# Computational notebook: a minibinder for the ribonuclease P protein component

The target is the ribonuclease P protein component from Actinomycetes.

Target sequence: MLPRVHRMRDGEVFRQAIRRGGKGVQPDLVVHVGGPVEPADVTSVGFVVSKKVGPAHDRNLVKRRLRHLMRERIDAVPAGSRVVIRALPGSARRPAAQLAPQLDQALHTASSRVRR

Starting minibinder sequence: DEDDEPVEIEIKLPKKKKFKPAKVKFKHKGIKVEAELEGNTAFITAEPEDDEVSQLFIIKLPLGAKSLRIRAFSKLEGAIIATGLRLVLAANQ

Backbone model:
């Protein structure tokens, strides 16, 4: 059976999610959700943790925490969505348990503002 | 978007569910790629070495899929992405 081939061209799609997508702002993170693209069976998430957050160790830890949290929350966005999660400087001082409710609220807000 | 020689990985999906997820790691052009299969969902992480950005792709596999093929191409033209890779994903039944 021939499978479907999924090509992911993420640079322009992530820029459009930031510019035209729904946005959710929290104290330590910002979430953008762009509308789903075809094929809708792939959801993509970009994690942006700039050097303002701290040294490389802290940034890697924040990326890891946010990635794990988002894996548990894939149903919070429409299938095929393009999601950008930007960590703000305070995020390095937050364990995953404190980032989780912020991510939940930001995903909810950003997803509710996506153009249909 | 001209490809140099891509790296290709094929992950066989078990016919019977196992208790542990399948996980595959490789590196291409300084970017670590990890694919983990949990149930019928594939989680694919692209992590550039020491960068501010990483990506997670979540794909729901078709029922009856027997394998997931991942081709990783370096991005040479027309790509503005966080990871520096273009991934082509195919699920075979």
């Amino acid at each position: 059976m021939l499978p479907r081939v999924h090509r992911m061209r993420d640079g322009e799609v992530f820029r459009q999610a930031i510019r035209r997508g729904g946005k959710g702002v929290q104290p330590d993170l910002v979430v953008h959700v762009g509308g789903p693209v075809e094929p809708a069976d792939v959801t993509s998430v970009g994690f942006v943790v700039s050097k303002k957050v701290g040294p490389a160790h802290d940034r890697n830890l924040v990326k890891r925490r946010l990635r794990h949290l988002m894996r548990e929350r894939i149903d919070a966005v429409p299938a095929g969505s393009r999601v950008v999660i930007r960590a703000l400087p305070g995020s390095a001082r937050r364990p995953a348990a404190q980032l989780a409710p912020q991510l939940d609220q930001a995903l909810h807000t950003a997803s509710s503002r996506v153009r249909r | 978007d001209e490809d140099d020689e891509p790296v290709e990985i094929e992950i066989k999906l078990p016919k019977k569910k196992k208790f542990k997820p399948a996980k595959v790691k490789f590196k291409h052009k300084g970017i670590k790629v990890e694919a983990e299969l949990e149930g019928n969902t594939a989680f694919i992480t692209a992590e550039p070495e020491d960068d501010e950005v990483s990506q997670l792709f979540i794909i729901k596999l078709p029922l009856g899929a027997k394998s997931l093929r991942i081709r990783a191409f370096s991005k040479l033209e027309g790509a503005i992405i966080a990871t520096g890779l273009r991934l082509v994903l195919a699920a075979n039944q």

Every structure and every binding outcome below is computed, the outcomes coming from a predicted interface score; nothing here is measured.

## 1. I80E mutant

The starting design is the first baseline. I80 lies on the binder's helix 1, where it rests against target G11. The mutation swaps a greasy side chain for an acidic one.

In the I80E variant, predicted recognition of the target is equal to that of the baseline, which stays in place. E80 only grazes G11 and R15, while the binder's R86 now leans on target R7. The old contact was probably too small for its loss to matter much.

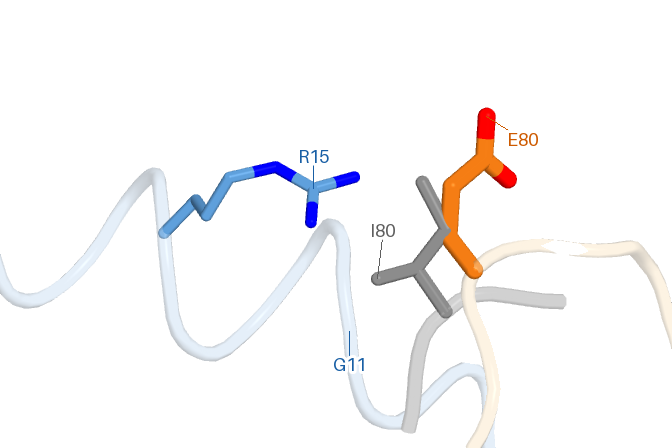
Close-up of I80E, with the old side chain in gray, the new one in orange and target residues G11 and R15 in blue. These views use one predicted model apiece and draw its polar contacts as dashes; the text follows the consensus of the predictions, so the two can differ.

## 2. F43H mutant

F43 sits on strand 4 of the binder, its ring against target R71. The mutation F43H puts a smaller, more polar ring there.

The F43H variant's predicted affinity for the target is maintained, and the baseline is unchanged. H43 still sits against R71, although the nearby binder residue E38 loses its salt bridge to that same arginine. The surviving contact at position 43 may be what holds the prediction level.

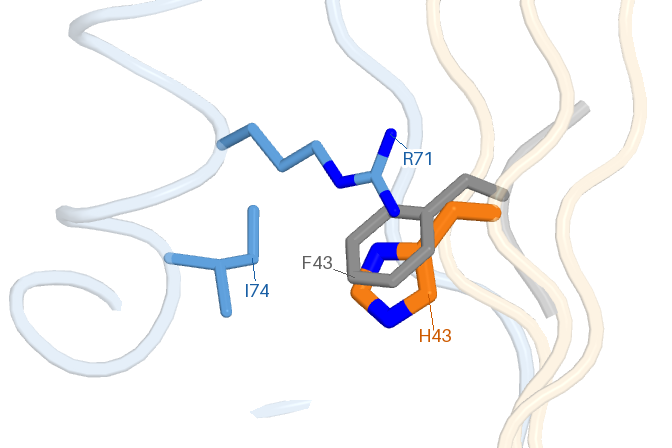
Close-up of F43H, with target residues R71 and I74 drawn.

## 3. V53I mutant

V53 is at the start of strand 5 and lightly touches target F47 and K63. V53I lengthens the side chain slightly and keeps it hydrophobic.

Predicted binding of this binder to the target, given V53I, stays level, so the baseline remains. I53 now reaches target F14, and the binder's F43 gains a contact with I74, but E38 again loses its salt bridge with R71. These gains and losses may roughly cancel.

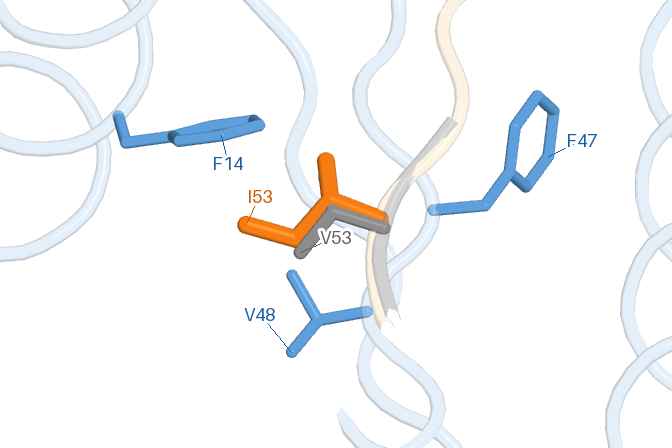
Close-up of V53I, with target residues F14, F47 and V48 drawn.

## 4. D1S + F43I + V53Y mutant

Three mutations arrive together. D1, in the N-terminal loop, has no lasting contact with the target; F43 lies against target R71; V53 brushes F47 and K63.

With the same baseline, D1S + F43I + V53Y is predicted to keep affinity for the target where it was. The baseline carries on. I43 still covers R71, Y53 settles against V48, and the binder's S54 meets F47, while the E52 side chain gives up its hydrogen bond to the backbone of K51. Isoleucine has no ring, so the contact with R71 evidently does not require an aromatic residue.

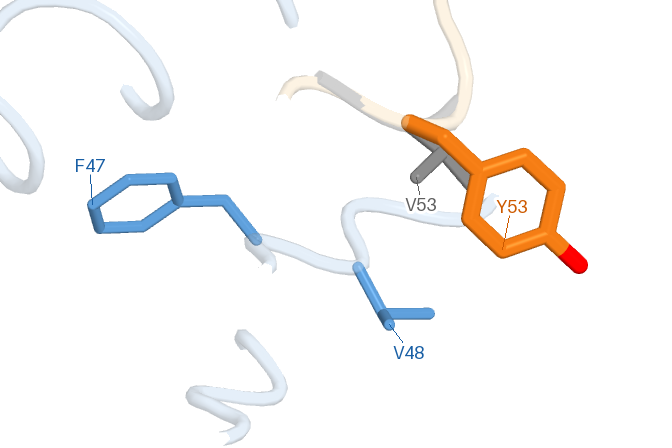
Close-up of V53Y, with target residues F47 and V48 drawn.

## 5. E52G mutant

E52 is in the loop before strand 5. It pairs backbone to backbone with target V49, lies along V49, S50 and K51, and uses its side chain to hydrogen-bond to the backbone of K51. E52G removes that side chain.

In the E52G variant, predicted recognition of the target matches the baseline, which is kept. G52 merely skims K63, and the neighboring D51 loses its backbone hydrogen bond to K63; S54 gains contact with F47. That one gain hardly accounts for the level result, so the contacts leave it unexplained.

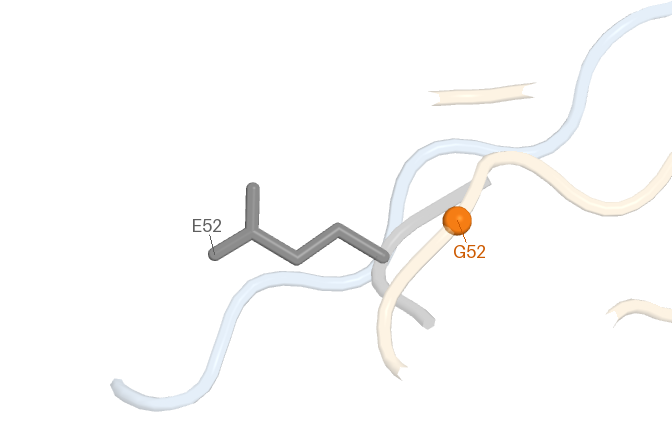
Close-up of E52G, the old binder laid onto the new pose, with no target residue close enough to be drawn.

## 6. L87Y mutant

L87 is on helix 1, lightly touching target H6, R7 and M8. L87Y replaces it with a larger aromatic residue carrying a hydroxyl group.

The L87Y variant's predicted affinity for the target holds steady, and the baseline does not move. Y87 makes similarly faint contact with H6 and M8. The added size probably brings little because the side chain still finds no firm partner.

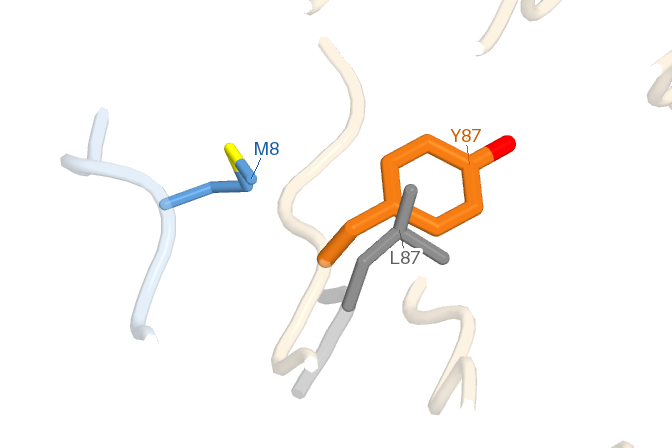
Close-up of L87Y, with target residue M8 drawn.

## 7. S54P + I58T + R86E mutant

S54 and I58 are both on strand 5. S54 pairs through its backbone with target F47; I58 does the same with T43 and also lies against I74. R86, on helix 1, sits near target R7, a like charge. The mutations are S54P, I58T and R86E.

Predicted binding of this binder to the target, given S54P + I58T + R86E, drops by a large margin, and the baseline stays. The model finds no placement reliable enough to read new contacts from. Proline often disrupts strands, which makes S54P a suspect, but the three mutations cannot be separated.

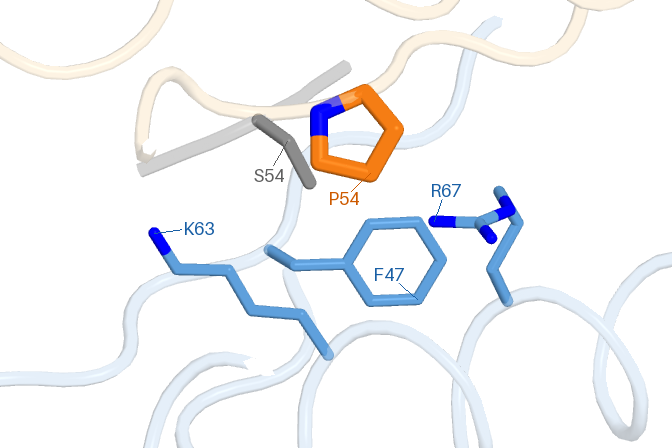
Close-up of S54P, with target residues F47, K63 and R67 drawn.

## 8. I81L mutant

I81 is on helix 1 and just touches target D10 and G11. I81L exchanges one hydrophobic side chain for another of the same size but different shape.

With the starting design as the baseline, I81L is predicted to raise affinity for the target by a large margin. This mutant becomes the new baseline. L81 itself has no lasting contact, but the whole pose shifts: the binder's I70 now meets V42 and its F73 meets V13. The new pose may matter more than the side chain, though these contacts do not fully explain so large a gain.

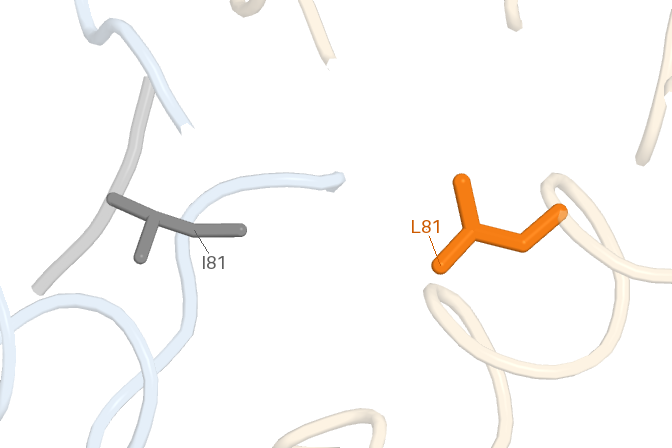
Close-up of I81L, the old binder laid onto the new pose, with no target residue close enough to be drawn.

## 9. Q55F + L56S + L76E mutant

All mutations now build on the I81L design. On strand 5, Q55 lies against target F14, while L56 pairs through its backbone with V45 and covers F47. L76, on helix 1, skims V5 and R7. The mutations are Q55F, L56S and L76E.

In the Q55F + L56S + L76E variant, predicted recognition of the target is far poorer than in the baseline, which is retained. F55 and S56 keep their partners and E76 has none. The pose shifts, however, and elsewhere the binder's E47 loses its salt bridge with R67, while F57 and I70 lose V42. The lost charge pairing may contribute, but no single mutation can be blamed.

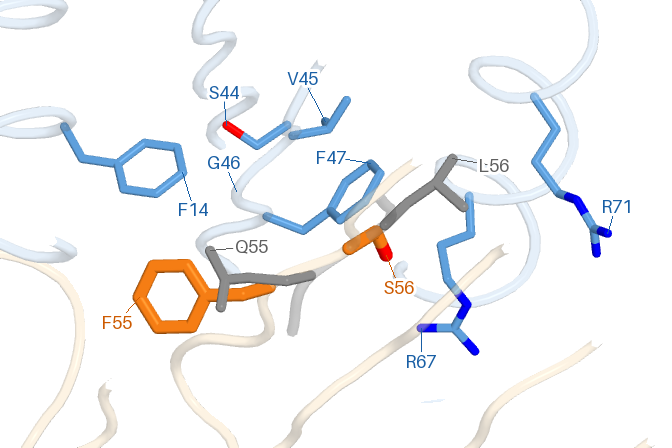
Close-up of L56S and Q55F, with target residues F14, S44, V45, G46, F47, R67 and R71 drawn.

## 10. K29Y + T41V + S54V mutant

K29, in a loop, has no lasting target contact. T41, on strand 4, brushes target I74. S54 pairs through its backbone with F47. The mutations are K29Y, T41V and S54V.

The K29Y + T41V + S54V variant's predicted affinity for the target falls sharply, and the I81L design remains the baseline. V54 keeps the backbone pairing and adds contact with F47, K63 and R67, yet the pose shifts and V53, I70 and F73 lose their contacts with V48, V42 and V13. Those losses may outweigh what V54 gains; the mutations' separate effects are unknown.

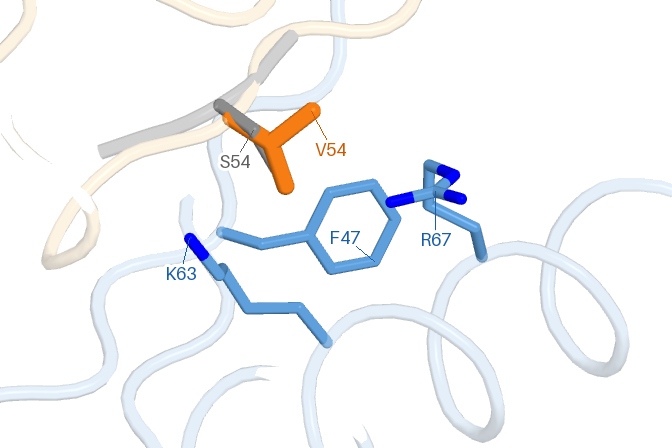
Close-up of S54V, with target residues F47, K63 and R67 drawn.

## 11. P6Q mutant

P6 is in the N-terminal loop, without a lasting target contact. P6Q gives it a longer, polar side chain.

Predicted binding of this binder to the target, given P6Q, is unchanged, as is the baseline. Q6 finds no lasting partner either, which probably explains the lack of effect.

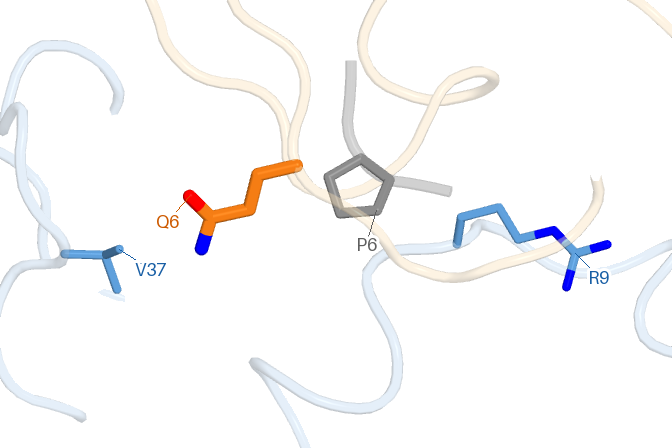
Close-up of P6Q, with target residues R9 and V37 drawn.

## 12. S54E mutant

S54 returns alone, still paired through its backbone with target F47. S54E adds a long acidic side chain close to basic residues.

Against the I81L baseline, S54E is predicted to leave affinity for the target about where it was, so the baseline stands. E54 keeps the backbone pairing, forms a salt bridge with R67 and touches F47 and K63; D51 also gains a salt bridge with R59. In exchange, E52 loses its bond to the K51 backbone, V53 loses V48 and Q55 loses F14. The new charge pairs are probably offset by these losses.

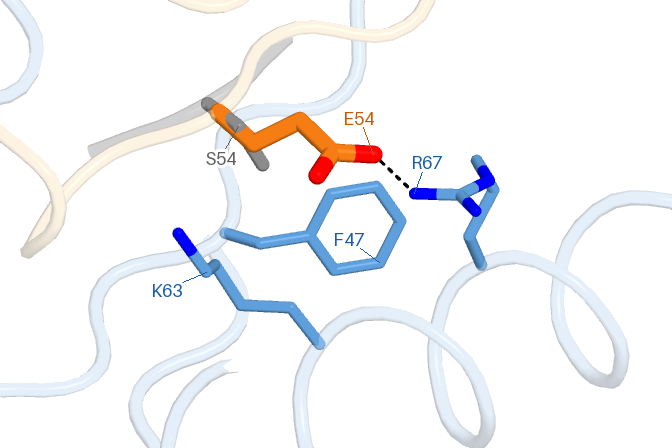
Close-up of S54E, with target residues F47, K63 and R67 drawn.

## 13. S54A + L68K + F73K mutant

S54 pairs through its backbone with target F47. L68, on strand 6, lies against D41, and F73, in the following loop, covers V13 and V37. The mutations are S54A, L68K and F73K.

In the S54A + L68K + F73K variant, predicted recognition of the target is plainly improved over the baseline. This mutant becomes the new baseline. A54 keeps the backbone pairing, K68 just touches D41, K73 sits near the like-charged R82, and I70 loses V42. The contacts do not explain the gain, and it cannot be assigned to any one mutation.

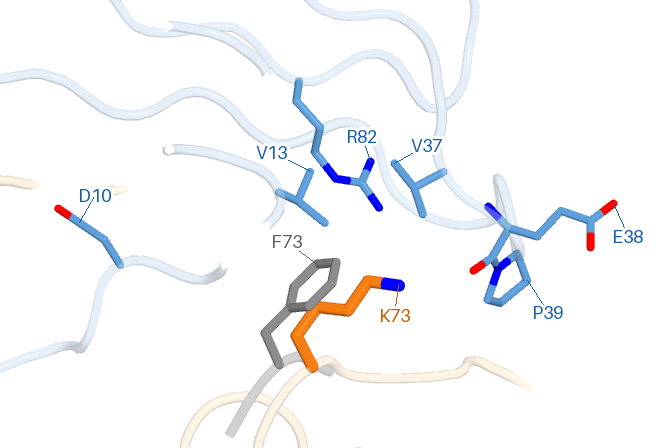
Close-up of F73K, with target residues D10, V13, V37, E38, P39 and R82 drawn.

## 14. Q55E mutant

Q55, on strand 5, rests against target F14. Q55E keeps the size nearly the same but adds a negative charge.

The Q55E variant's predicted affinity for the target is about the same, and the baseline is kept. E55 forms a salt bridge with R82, which K73 now also touches, but the contact with F14 is gone. One interaction has probably been traded for another.

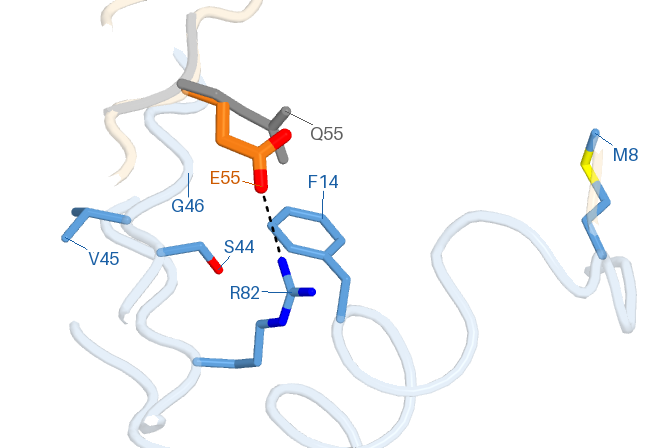
Close-up of Q55E, with target residues M8, F14, S44, V45, G46 and R82 drawn.

## 15. V53I + I59E + R71S mutant

On strand 5, V53 grazes target F47, V48 and K63, and I59 lies against V42. The binder's own R71, on strand 6, lightly touches P39 and D41. The mutations are V53I, I59E and R71S.

Predicted binding of this binder to the target, given V53I + I59E + R71S, drops steeply, and the baseline stays. I53 moves onto R9, S71 remains a light contact, and Q55 meets M8, while I58 loses T43. E59 still touches V42 but now sits near D41, another negative charge. That repulsion may hurt, though the mutations were not tested apart.

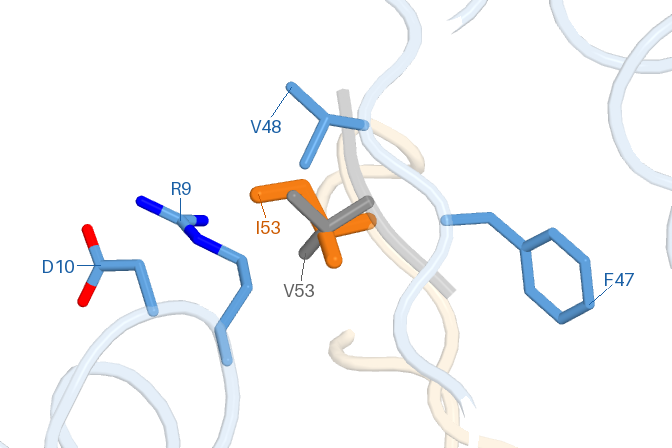
Close-up of V53I, with target residues R9, D10, F47 and V48 drawn.

## 16. E36S mutant

E36, on strand 3, forms a salt bridge with target R71. E36S replaces the acid with a short, uncharged side chain.

With the S54A + L68K + F73K design as the baseline, E36S is predicted to lower affinity for the target by a large margin. The baseline is retained. S36 barely reaches R71, and the pose shifts. Because this mutation stands alone, the loss traces to position 36, probably through the missing charge pair.

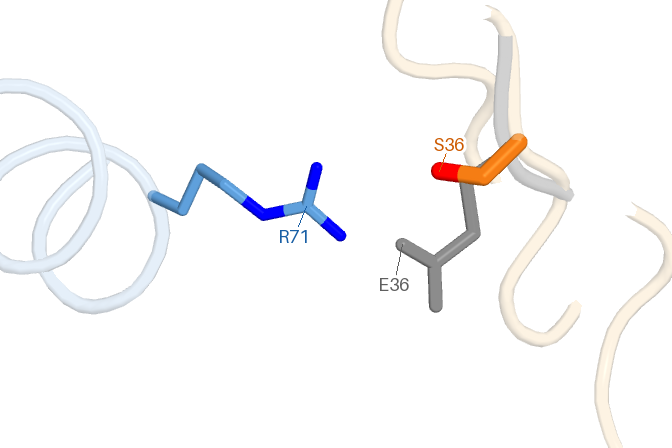
Close-up of E36S, with target residue R71 drawn.

## 17. F43Y + A54S + L56N mutant

F43 covers target R71. A54 pairs through its backbone with F47; L56 does so with V45 and also lies against F47 and R71. The mutations are F43Y, A54S and L56N.

In the F43Y + A54S + L56N variant, predicted recognition of the target is poorer than in the baseline. Y43 still covers R71, both backbone pairings persist, N56 touches F47 and R67, and K73 meets R82. Polar asparagine may suit F47 less well than leucine, but the three effects cannot be separated.

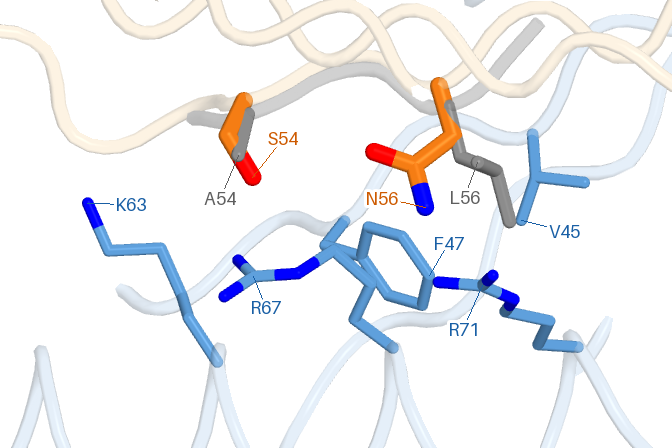
Close-up of L56N and A54S, with target residues V45, F47, K63, R67 and R71 drawn.

## The final design

The best design is the S54A + L68K + F73K mutant built on I81L. It is predicted to bind far better than the starting design, with a confidently modelled interface.

Final minibinder sequence: DEDDEPVEIEIKLPKKKKFKPAKVKFKHKGIKVEAELEGNTAFITAEPEDDEVAQLFIIKLPLGAKSKRIRAKSKLEGAILATGLRLVLAANQ

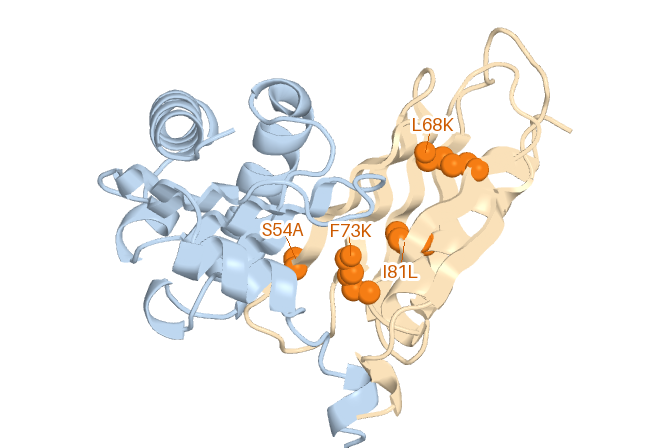
The whole final complex, with the target in pale blue, the binder in pale orange and the side chains that differ from the start as orange spheres.

## What this target wants from a binder

The predictions favor acids facing the target's basic helix residues. E36 is the clearest case: it pairs with R71, and losing it alone is costly. E47 pairs with R67, though it was never mutated itself. More acid is not automatically better, since S54E and Q55E form new salt bridges without a predicted gain.

Strand 5 carries much of the interface, its backbone pairing with T43, V45 and F47. Hydrophobic side chains at 56, 58 and 59 cover F47, I74 and V42, and the polar or charged replacements tried there all appear in weaker mutants, always alongside other mutations. At 54, serine, alanine and glutamate are each compatible with good predictions; proline and valine appear only in mutants that fall far behind, so caution is sensible. Position 43 needs something that covers R71, and phenylalanine, histidine and isoleucine all seem to serve.

Positions 6, 80 and 87 look tolerant, as did 52 in the starting design. I81L shows that a residue without lasting contact can still accompany a large predicted gain, so contacts alone are an incomplete guide. The predictions favor keeping E36 and the hydrophobic face of strand 5, avoiding acid near D41, and testing combined mutations one at a time.